Side-chain replacements in a minibinder against an Actinomycetes RNA pseudouridylate synthase

Target sequence: MPPKSPLPPRHGLQAAWVRTPDRDPHNALPWPTMRDFLLDKLGPARDFVDAMLERGEFVDERGRPWTGREVYRPHTFVWFHRELRDEAEVPGELTVIHRDDRIVVLDKPHFLSTIPRGRHVVQSAVVKARRMLDLPELSTAHRLDRGTAGVLLMTTEQRWRAAYHSIFRQPTTRKVYEVVAPVDPRLRFPVRVSSHLTKEVGVLQAERLEREPNAHTDIHLLEERGGWGRYEARPVTGKTHQIRMHFLELGIPLHNDPLYPEVRPTPIDDFSAPLGLLARELHFVDPVDGTERHFVSPRHLPWPTTPAPARDERAE

Starting 65-residue binder: MSRLEKLVDKFFWIGVGGYSVYSMLEFFEVPDVDDVADLTDEQKEEIADDLLDLLDDFGPFAELF

Here is the predicted structure of the unmutated complex.
């Protein structure tokens, strides 16, 4: 476990840290000094690393600055704050559905990252909510894809994190999503889609394998308009991109999906094409007090104004 | 090695925005990275899915600066 950060949070962000390896049979400890370690691990920002060392911005567990000239020490933490970049403001409101002593439930807009990541740091639900509610320990119990809007559960303090994360393994927890996708008159609803899904680090798309199914989604068609369908999706399991992949497997990929069927590069500041996926409802038994909890987003996905793609365009 | 063990080996050394291998193991009440070997294959796959989602949200590490 990393020690408690010696740096206070800044702009709603906990301090970042890196740690020297303590055991690596394939690493001969090629770093003579702590500076050499930092340059190797943070290398794309070499000049930045040396400037931070000079300014004392890397600190040890007691908040004392690293000079970088220290002899390499294994199992040693180095704490620092990330430099913030200018970020395009995500349109749409992040609102509070519910707040009590243990949890906060948010209604997340499309395009807002759940957690700080990559170029989406201050434009993230966790960072915005920490600042908006003055809750510096606020942390998410789960994540929605950046493109997905809707119900997002967070915990107010570290002591609640494990308990409220655990609800997503409970069979009593129910998630209900709204989906906009093309109509295919050959399909019959309701349907359960089952497949084996996996995702590898650094690969944008999830992958379907020919193995015993580990992912199950119940899908109902609610309404049709102009070649588009409004669906209700109830994932039984919580695999990465599960709903998106299951609609793809039916041949009706989600409206505005930048990853399925093909990865389509999208500028970081392009908010014109919200994903046709909304986490509409979350129902669970509270793991602390045993009460039933039910939260509903007031959002609805708009009907597309463009024609639905023909089947040949959707099929891969 | 399991997907979880590969992810732990790759990312045990970094934490960003309060998220790390250690914080994910804490959610599953796994006390330390050394206790990963004692998990069932099903537990390893479940934790790996959650950890993968966290790590895919991190862009290139140059984004730390």
């Amino acid at each position: 476990m990393p020690p408690k950060s010696p740096l206070p949070p800044r702009h709603g962000l906990q301090a970042a840290w890196v740690r020297t390896p303590d055991r690596d049979p394939h690493n001969a400890l090629p770093w003579p000094t702590m500076r050499d370690f930092l340059l190797d691990k943070l290398g794309p920002a070499r000049d930045f690393v040396d400037a931070m060392l000079e300014r004392g911005e890397f600190v040890d567990e007691r908040g004392r600055p690293w000079t970088g000239r220290e002899v390499y020490r294994p199992h040693t933490f180095v704490w620092f704050h990330r430099e913030l970049r200018d970020e395009a403001e995500v349109p749409g409101e992040l609102t509070v559905i519910h707040r009590d002593d243990r949890i906060v439930v948010l209604d997340k807009p499309h395009f807002l990252s759940t957690i700080p990541r990559g170029r989406h740091v201050v434009q993230s639900a966790v960072v915005k909510a920490r600042r908006m509610l003055d809750l510096p320990e606020l942390s998410t119990a789960h994540r929605l894809d950046r493109g997905t809007a809707g119900v997002l559960l967070m915990t107010t303090e570290q002591r609640w994190r494990a308990a409220y994360h655990s609800i997503f393994r409970q069979p009593t927890t129910r998630k209900v999503y709204e989906v906009v996708a093309p109509v295919d008159p050959r399909l019959r609803f309701p349907v359960r889609v089952s497949s084996h899904l996996t995702k590898e680090v650094g690969v944008l798309q999830a992958e379907r394998l020919e193995r015993e199914p580990n992912a199950h989604t119940d899908i109902h068609l609610l309404e049709e308009r102009g070649g588009w369908g409004r669906y209700e999706a109830r994932p039984v399991t919580g695999k990465t991109h599960q709903i998106r992949m299951h609609f793809l497997e039916l041949g009706i990929p989600l409206h505005n999906d930048p990853l399925y069927p093909e990865v389509r590069p999208t500028p970081i500041d392009d908010f014109s094409a919200p994903l046709g996926l909304l986490a509409r409802e979350l129902h669970f038994v509270d793991p602390v007090d045993g009460t039933e909890r039910h939260f509903v987003s007031p959002r609805h996905l708009p009907w597309p104004t463009t024609p639905a793609p023909a089947r040949d365009e959707r099929a891969e | 090695m399991s997907r979880l063990e590969k992810l732990v080996d790759k990312f045990f050394w970094i934490g960003v925005g309060g998220y790390s291998v250690y914080s994910m193991l804490e959610f599953f009440e796994v006390p330390d990275v050394d206790d990963v070997a004692d998990l069932t294959d099903e537990q390893k796959e479940e934790i790996a899915d959650d950890l993968l989602d966290l790590l895919d949200d991190f862009g290139p590490f140059a984004e730390l600066f």

The site on the synthase included basic residues (Arg117, Arg143, Arg161, Arg169, Lys199, Lys239), polar His165, and nonpolar side chains such as Trp17, Phe48, Phe80 and Val201. All structures and outcomes here were computed, and none was measured in the lab. Each variant was built on, and compared with, the best design so far, called the reference.

The first variant put leucine in place of binder Phe27, whose contacts were unknown because the starting design could not be placed reliably on the target. My guess from the prediction was that this greatly strengthened binding, and it became the reference. Leu27, in the binder's second helix, rested against target Arg161 and His165, where it probably fitted more easily than a bulky ring.

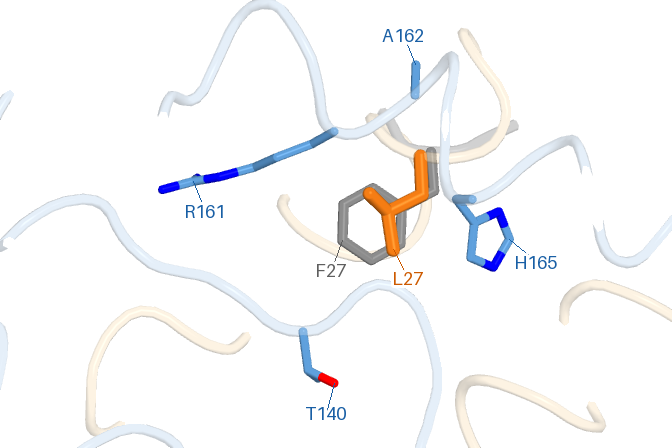
Leucine (orange) in place of Phe27 (gray), with target Thr140, Arg161, Ala162 and His165 (blue). These views use one predicted model apiece and draw its polar contacts as dashes; a bond that most other predictions lack is treated as absent in the text.

Next came tyrosine in place of Phe28, which touched target His165 and Arg169, and threonine in place of Leu52, in the fourth helix against target Lys199, Glu200 and Val201. Here was the deal: predicted binding was far better, and both were kept. Each retained its partners, while binder Asp50 gained a salt bridge to target Arg143 and binder Leu55 reached Val201. Added polarity may have suited these charged surroundings, but neither replacement could be credited alone.

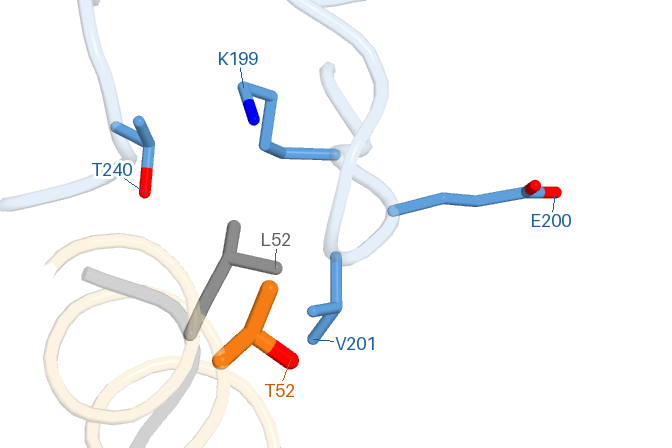
Threonine in place of Leu52, with target Lys199, Glu200, Val201 and Thr240.

Tyrosine in place of Phe11, in the first helix, came with methionine in place of Phe58, in the fourth. The old residues only grazed target Val201 and Gly118, respectively. Predicted affinity turned out higher, making this the reference. Tyr11 settled against Val201, Met58 made a backbone hydrogen bond with Gly118, and binder Leu54 and Asp57 engaged target Arg143, the aspartate through a salt bridge. Either replacement might have improved the seating.

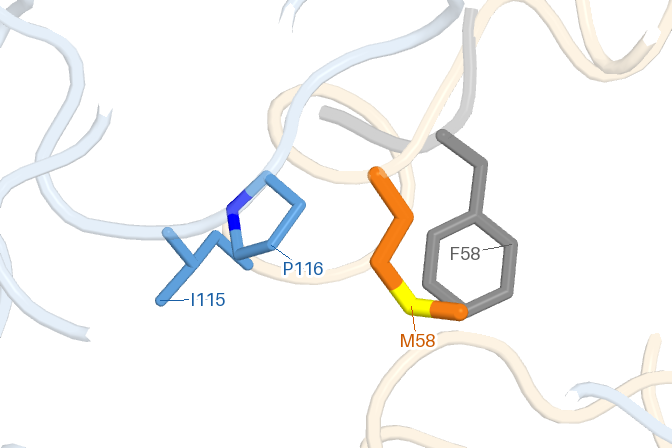
Methionine in place of Phe58, with target Ile115 and Pro116.

Isoleucine then went in place of Thr52, which lay against target Glu200 and Val201. Essentially no effect on affinity was expected, so the reference stood. Ile52 also reached target Lys199, while binder Met58 lost its hydrogen bond. The threonine hydroxyl seemed dispensable.

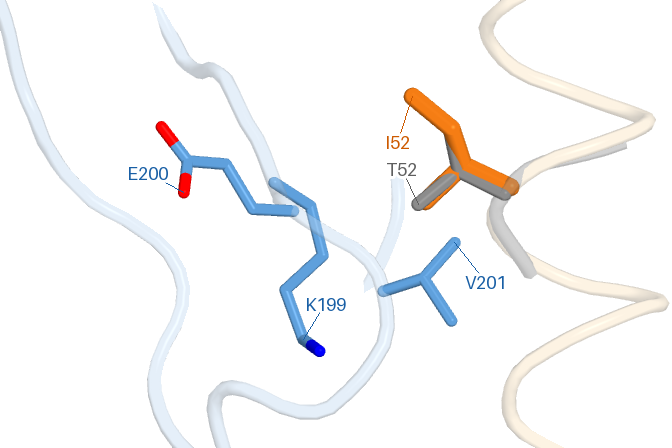
Isoleucine in place of Thr52, with target Lys199, Glu200 and Val201.

Another variant had methionine in place of Tyr11, which leaned on target Val201, and leucine in place of loop residue Pro31, which brushed target Met1. Carrying these, the binder was predicted to be far weaker than the reference. Neither new residue held a steady contact, and binder Asp32 lost its hydrogen bond to Met1. Losing either the aromatic packing or proline's rigidity could have been responsible.

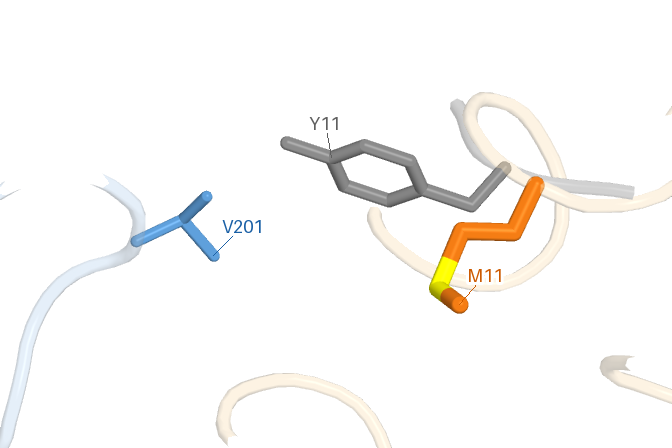
Methionine in place of Tyr11, with target Val201.

Alanine in place of Asp49, the salt-bridge partner of target Lys239, accompanied glutamine in place of terminal Phe65, which nestled among target Leu42, Ala45, Phe48, Met52 and Phe80. The prediction flagged this pair as probably looser than the reference. Ala49 made no lasting contact, and Gln65 kept only a backbone hydrogen bond to target Arg85. A polar amide likely suited that greasy patch poorly, though the missing salt bridge may also have mattered.

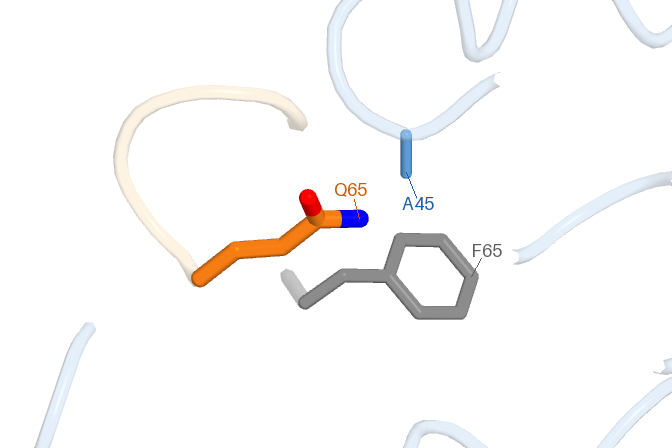
Glutamine in place of Phe65, with target Ala45 and the old binder overlaid on the new pose.

In the fourth helix, glutamate went in place of Gln43, which had no steady partner, and tyrosine in place of Leu54, which touched target Arg143. My guess from the modelling was that this weakened binding. Glu43 stayed out of contact, and Tyr54 left Arg143 and merely skimmed target Ile115, suggesting an awkward fit for the ring.

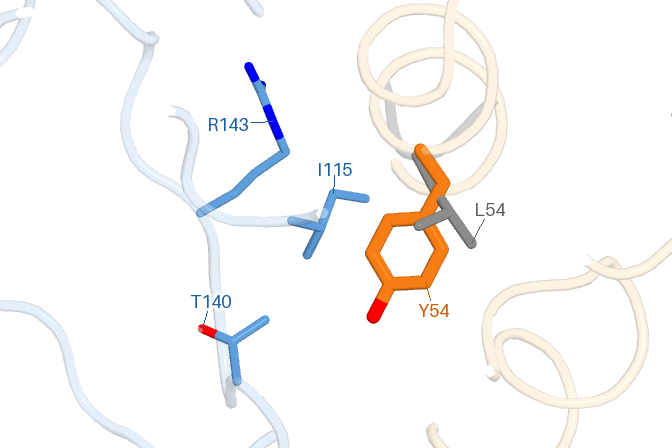
Tyrosine in place of Leu54, with target Ile115, Thr140 and Arg143.

Leucine in place of Tyr11, the neighbor of target Val201, was tried alone. The deal with this variant was far worse predicted binding. Leu11 held no stable contact, and binder Asp53 and Leu54 lost their salt bridge and packing, respectively, with target Arg143. This isolated position 11: an aromatic ring apparently reached Val201 and steadied the wider interface as an aliphatic chain could not.

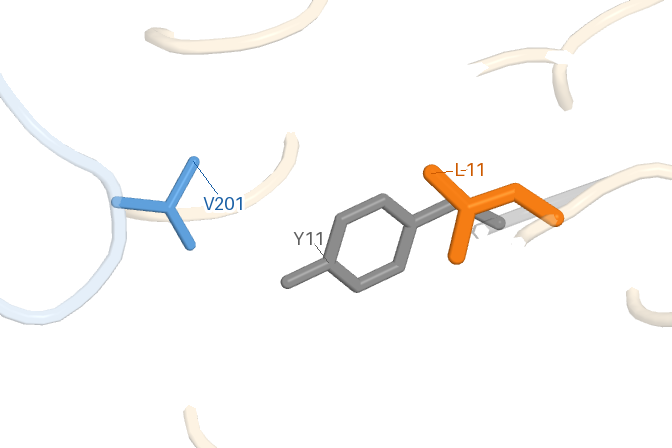
Leucine in place of Tyr11, with target Val201.

Aspartate in place of Leu54, beside target Arg143, was paired with valine in place of loop residue Ala62, which grazed target Pro44. Computed affinity came out lower. Asp54 formed salt bridges with target Arg117 and Arg143, but binder Asp57 lost its packing against target Ile115 and Arg143, and Val62 found no partner. Perhaps the extra acid competed with its acidic neighbors.

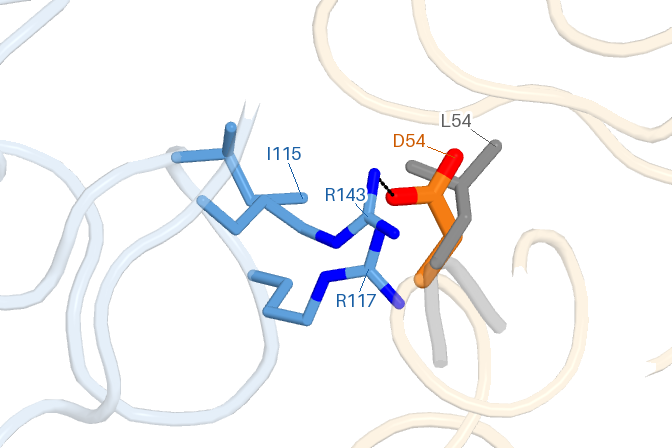
Aspartate in place of Leu54, with target Ile115, Arg117 and Arg143.

Next were proline in place of Leu7, lightly touching target Val201, and arginine in place of Ile14, lightly touching target Trp17 and Val18. The expected effect on affinity was severely detrimental. Pro7 lost contact, while Arg14 kept the same faint ones. Such small contact changes explained little, but proline may have disrupted the first helix.

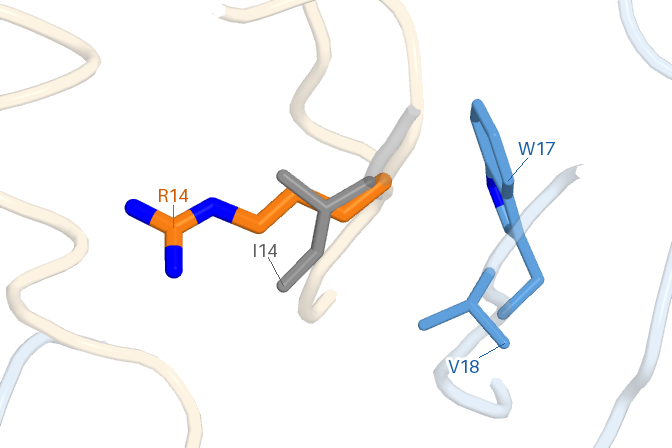
Arginine in place of Ile14, with target Trp17 and Val18.

Arginine in place of Phe12, a loop residue lying on target Arg19 and Pro21, came with aspartate in place of Tyr28, against target His165 and Arg169. With both, the design was modelled as a far weaker binder than the reference. It no longer had a trustworthy placement, so contacts could not be read. Trading two packing rings for charges plausibly removed too much support.

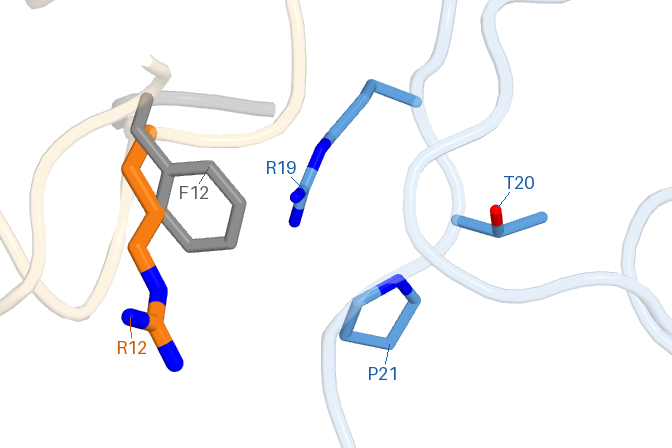
Arginine in place of Phe12, with target Arg19, Thr20 and Pro21.

Phenylalanine went in place of Leu54, on target Arg143, and glutamine in place of Gly59, whose backbone hydrogen-bonded to target Gly118. I flagged the predicted binding as looser. Phe54 touched target Ile115 and Arg143, and Gln59 met target Val201, but binder positions 58 and 59 both lost their bonds to Gly118. That loop may have needed glycine's backbone freedom, although the larger ring could have shared the blame.

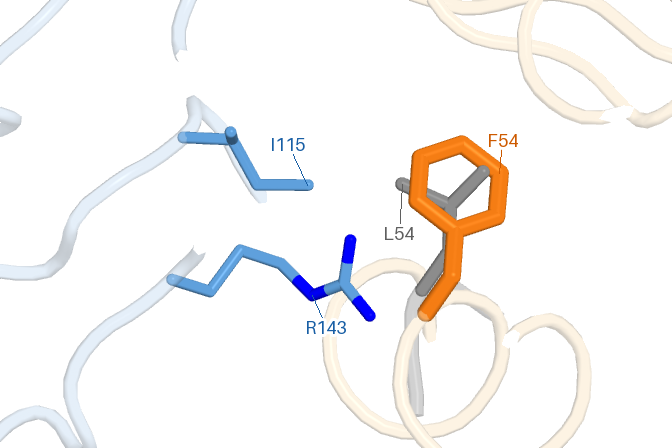
Phenylalanine in place of Leu54, with target Ile115 and Arg143.

Glutamates were put in place of Asp50 and Asp53, which both paired with target Arg143 and hydrogen-bonded to target His165 and Thr240, respectively. My reading of the prediction was that binding stayed about the same, and the reference remained. Both salt bridges survived, though Glu53 lost Thr240 and approached the like-charged target Asp145. Charge seemed to matter more than length.

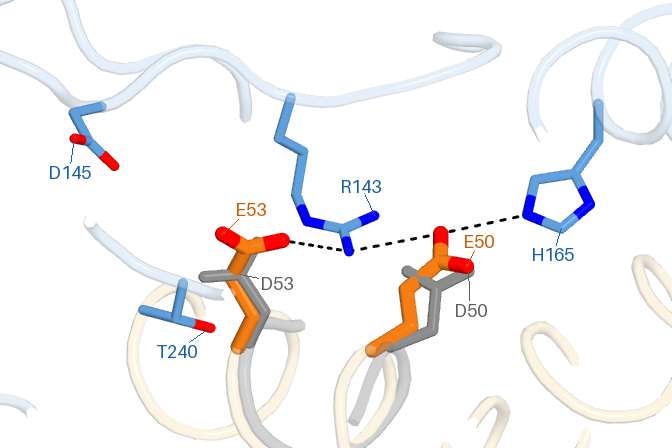
Glutamates in place of Asp50 and Asp53, with target Arg143, Asp145, His165 and Thr240.

Tyrosine in place of loop residue Gly18, which brushed target Gln14, accompanied histidine in place of Tyr28, on target His165 and Arg169. The deal here was worse computed binding. Tyr18 reached target Arg161, and His28 kept both partners and added hydrogen bonds to them. However, binder Asp50 lost its salt bridge to target Arg143, which possibly outweighed those gains.

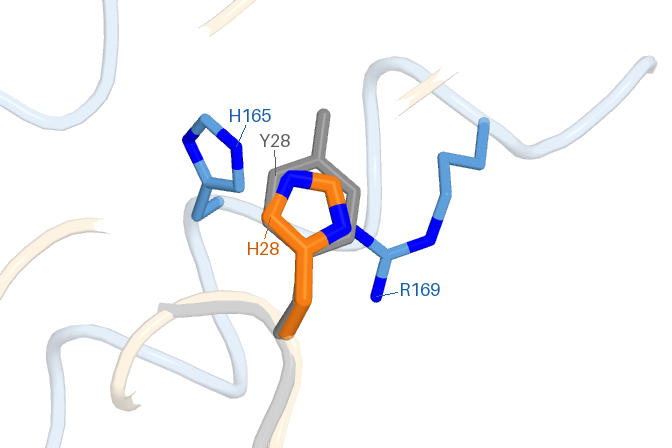
Histidine in place of Tyr28, with target His165 and Arg169.

Glutamate in place of Leu54, on target Arg143, came with tryptophan in place of Asp56, which paired with target Lys199 and contacted Val201 and Gly202. Predicted affinity turned out roughly unchanged, and neither was kept. Glu54 made a backbone hydrogen bond to target Arg117, while Trp56 spread across target Arg117, Lys199, His241 and Leu259. That broad packing may have offset the salt bridges lost at binder positions 56 and 57.

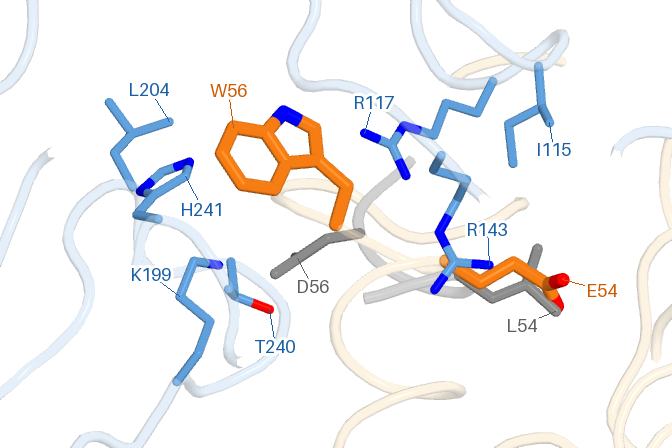
Tryptophan in place of Asp56 and glutamate in place of Leu54, with target Ile115, Arg117, Arg143, Lys199 and His241.

Tyrosines went in place of Arg3, which had no steady contact, and Val16, which touched target Arg82. No real effect on affinity was expected, and the reference held. Tyr3 grazed target Glu200 and Val201, and Tyr16 switched to target Pro116 and Val121, apparently an even exchange.

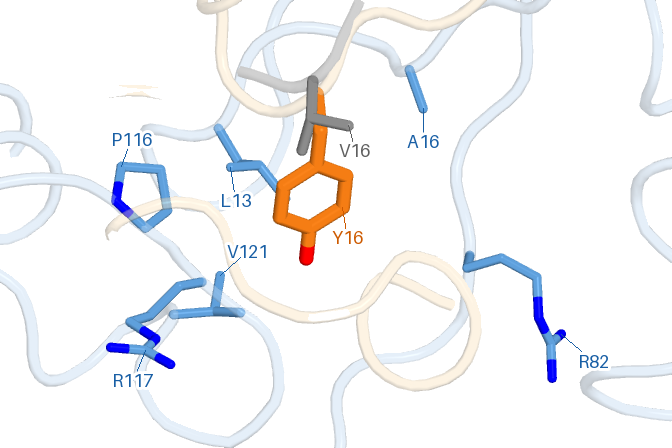
Tyrosine in place of Val16, with target Arg82, Pro116, Arg117 and Val121.

Asparagine in place of Phe12, on target Arg19 and Pro21, was combined with valine in place of Met24, which skimmed target Arg143. Carrying these, the binder was predicted to be much like the reference, which stayed. Asn12 hydrogen-bonded to Arg19, perhaps compensating for the lost ring, and Val24 had no steady partner.

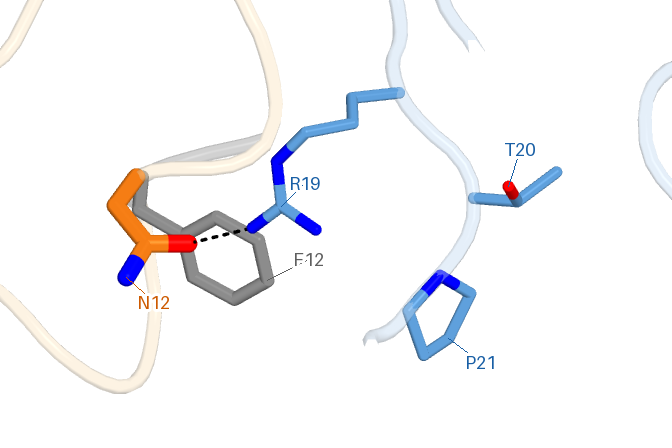
Asparagine in place of Phe12, with target Arg19, Thr20 and Pro21.

The best design overall was the third variant, carrying Tyr11, Leu27, Tyr28, Thr52 and Met58. It had a confidently modelled interface and was predicted to bind far better than the start.

Its sequence: MSRLEKLVDKYFWIGVGGYSVYSMLELYEVPDVDDVADLTDEQKEEIADDLTDLLDDMGPFAELF

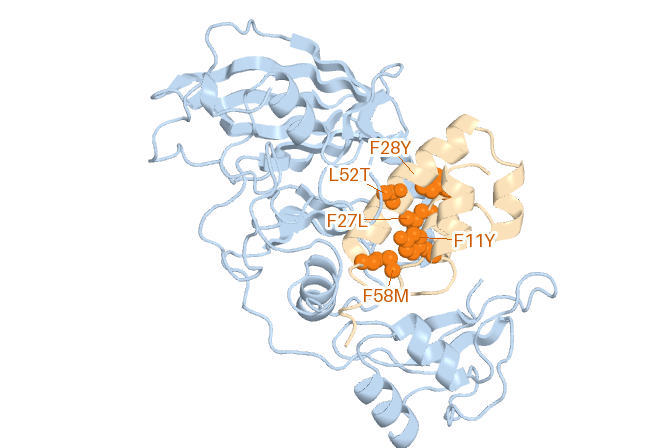
The final complex, with the target pale blue, the binder pale orange and side chains differing from the start as orange spheres.

For this target, the predictions most clearly favored tyrosine at binder position 11, against target Val201, and leucine at 27, against target Arg161 and His165, since single replacements isolated both. Paired replacements also pointed to Tyr28, Leu54, Gly59 and a hydrophobic Phe65. The favored binder faced the target's basic residues with an acidic fourth helix: Asp49 met Lys239, Asp56 met Lys199, and Asp50, Asp53 and Asp57 gathered around Arg143.

The predictions tolerated glutamate at binder positions 50 and 53, isoleucine at 52, and the pairings tried at 3 and 16, at 12 and 24, and at 54 and 56. They disfavored aliphatic residues at 11 and phenylalanine at 27. With less certain attribution, they also went against proline at 7, aspartate or histidine at 28, rings or aspartate at 54, and glutamine at 59 or 65.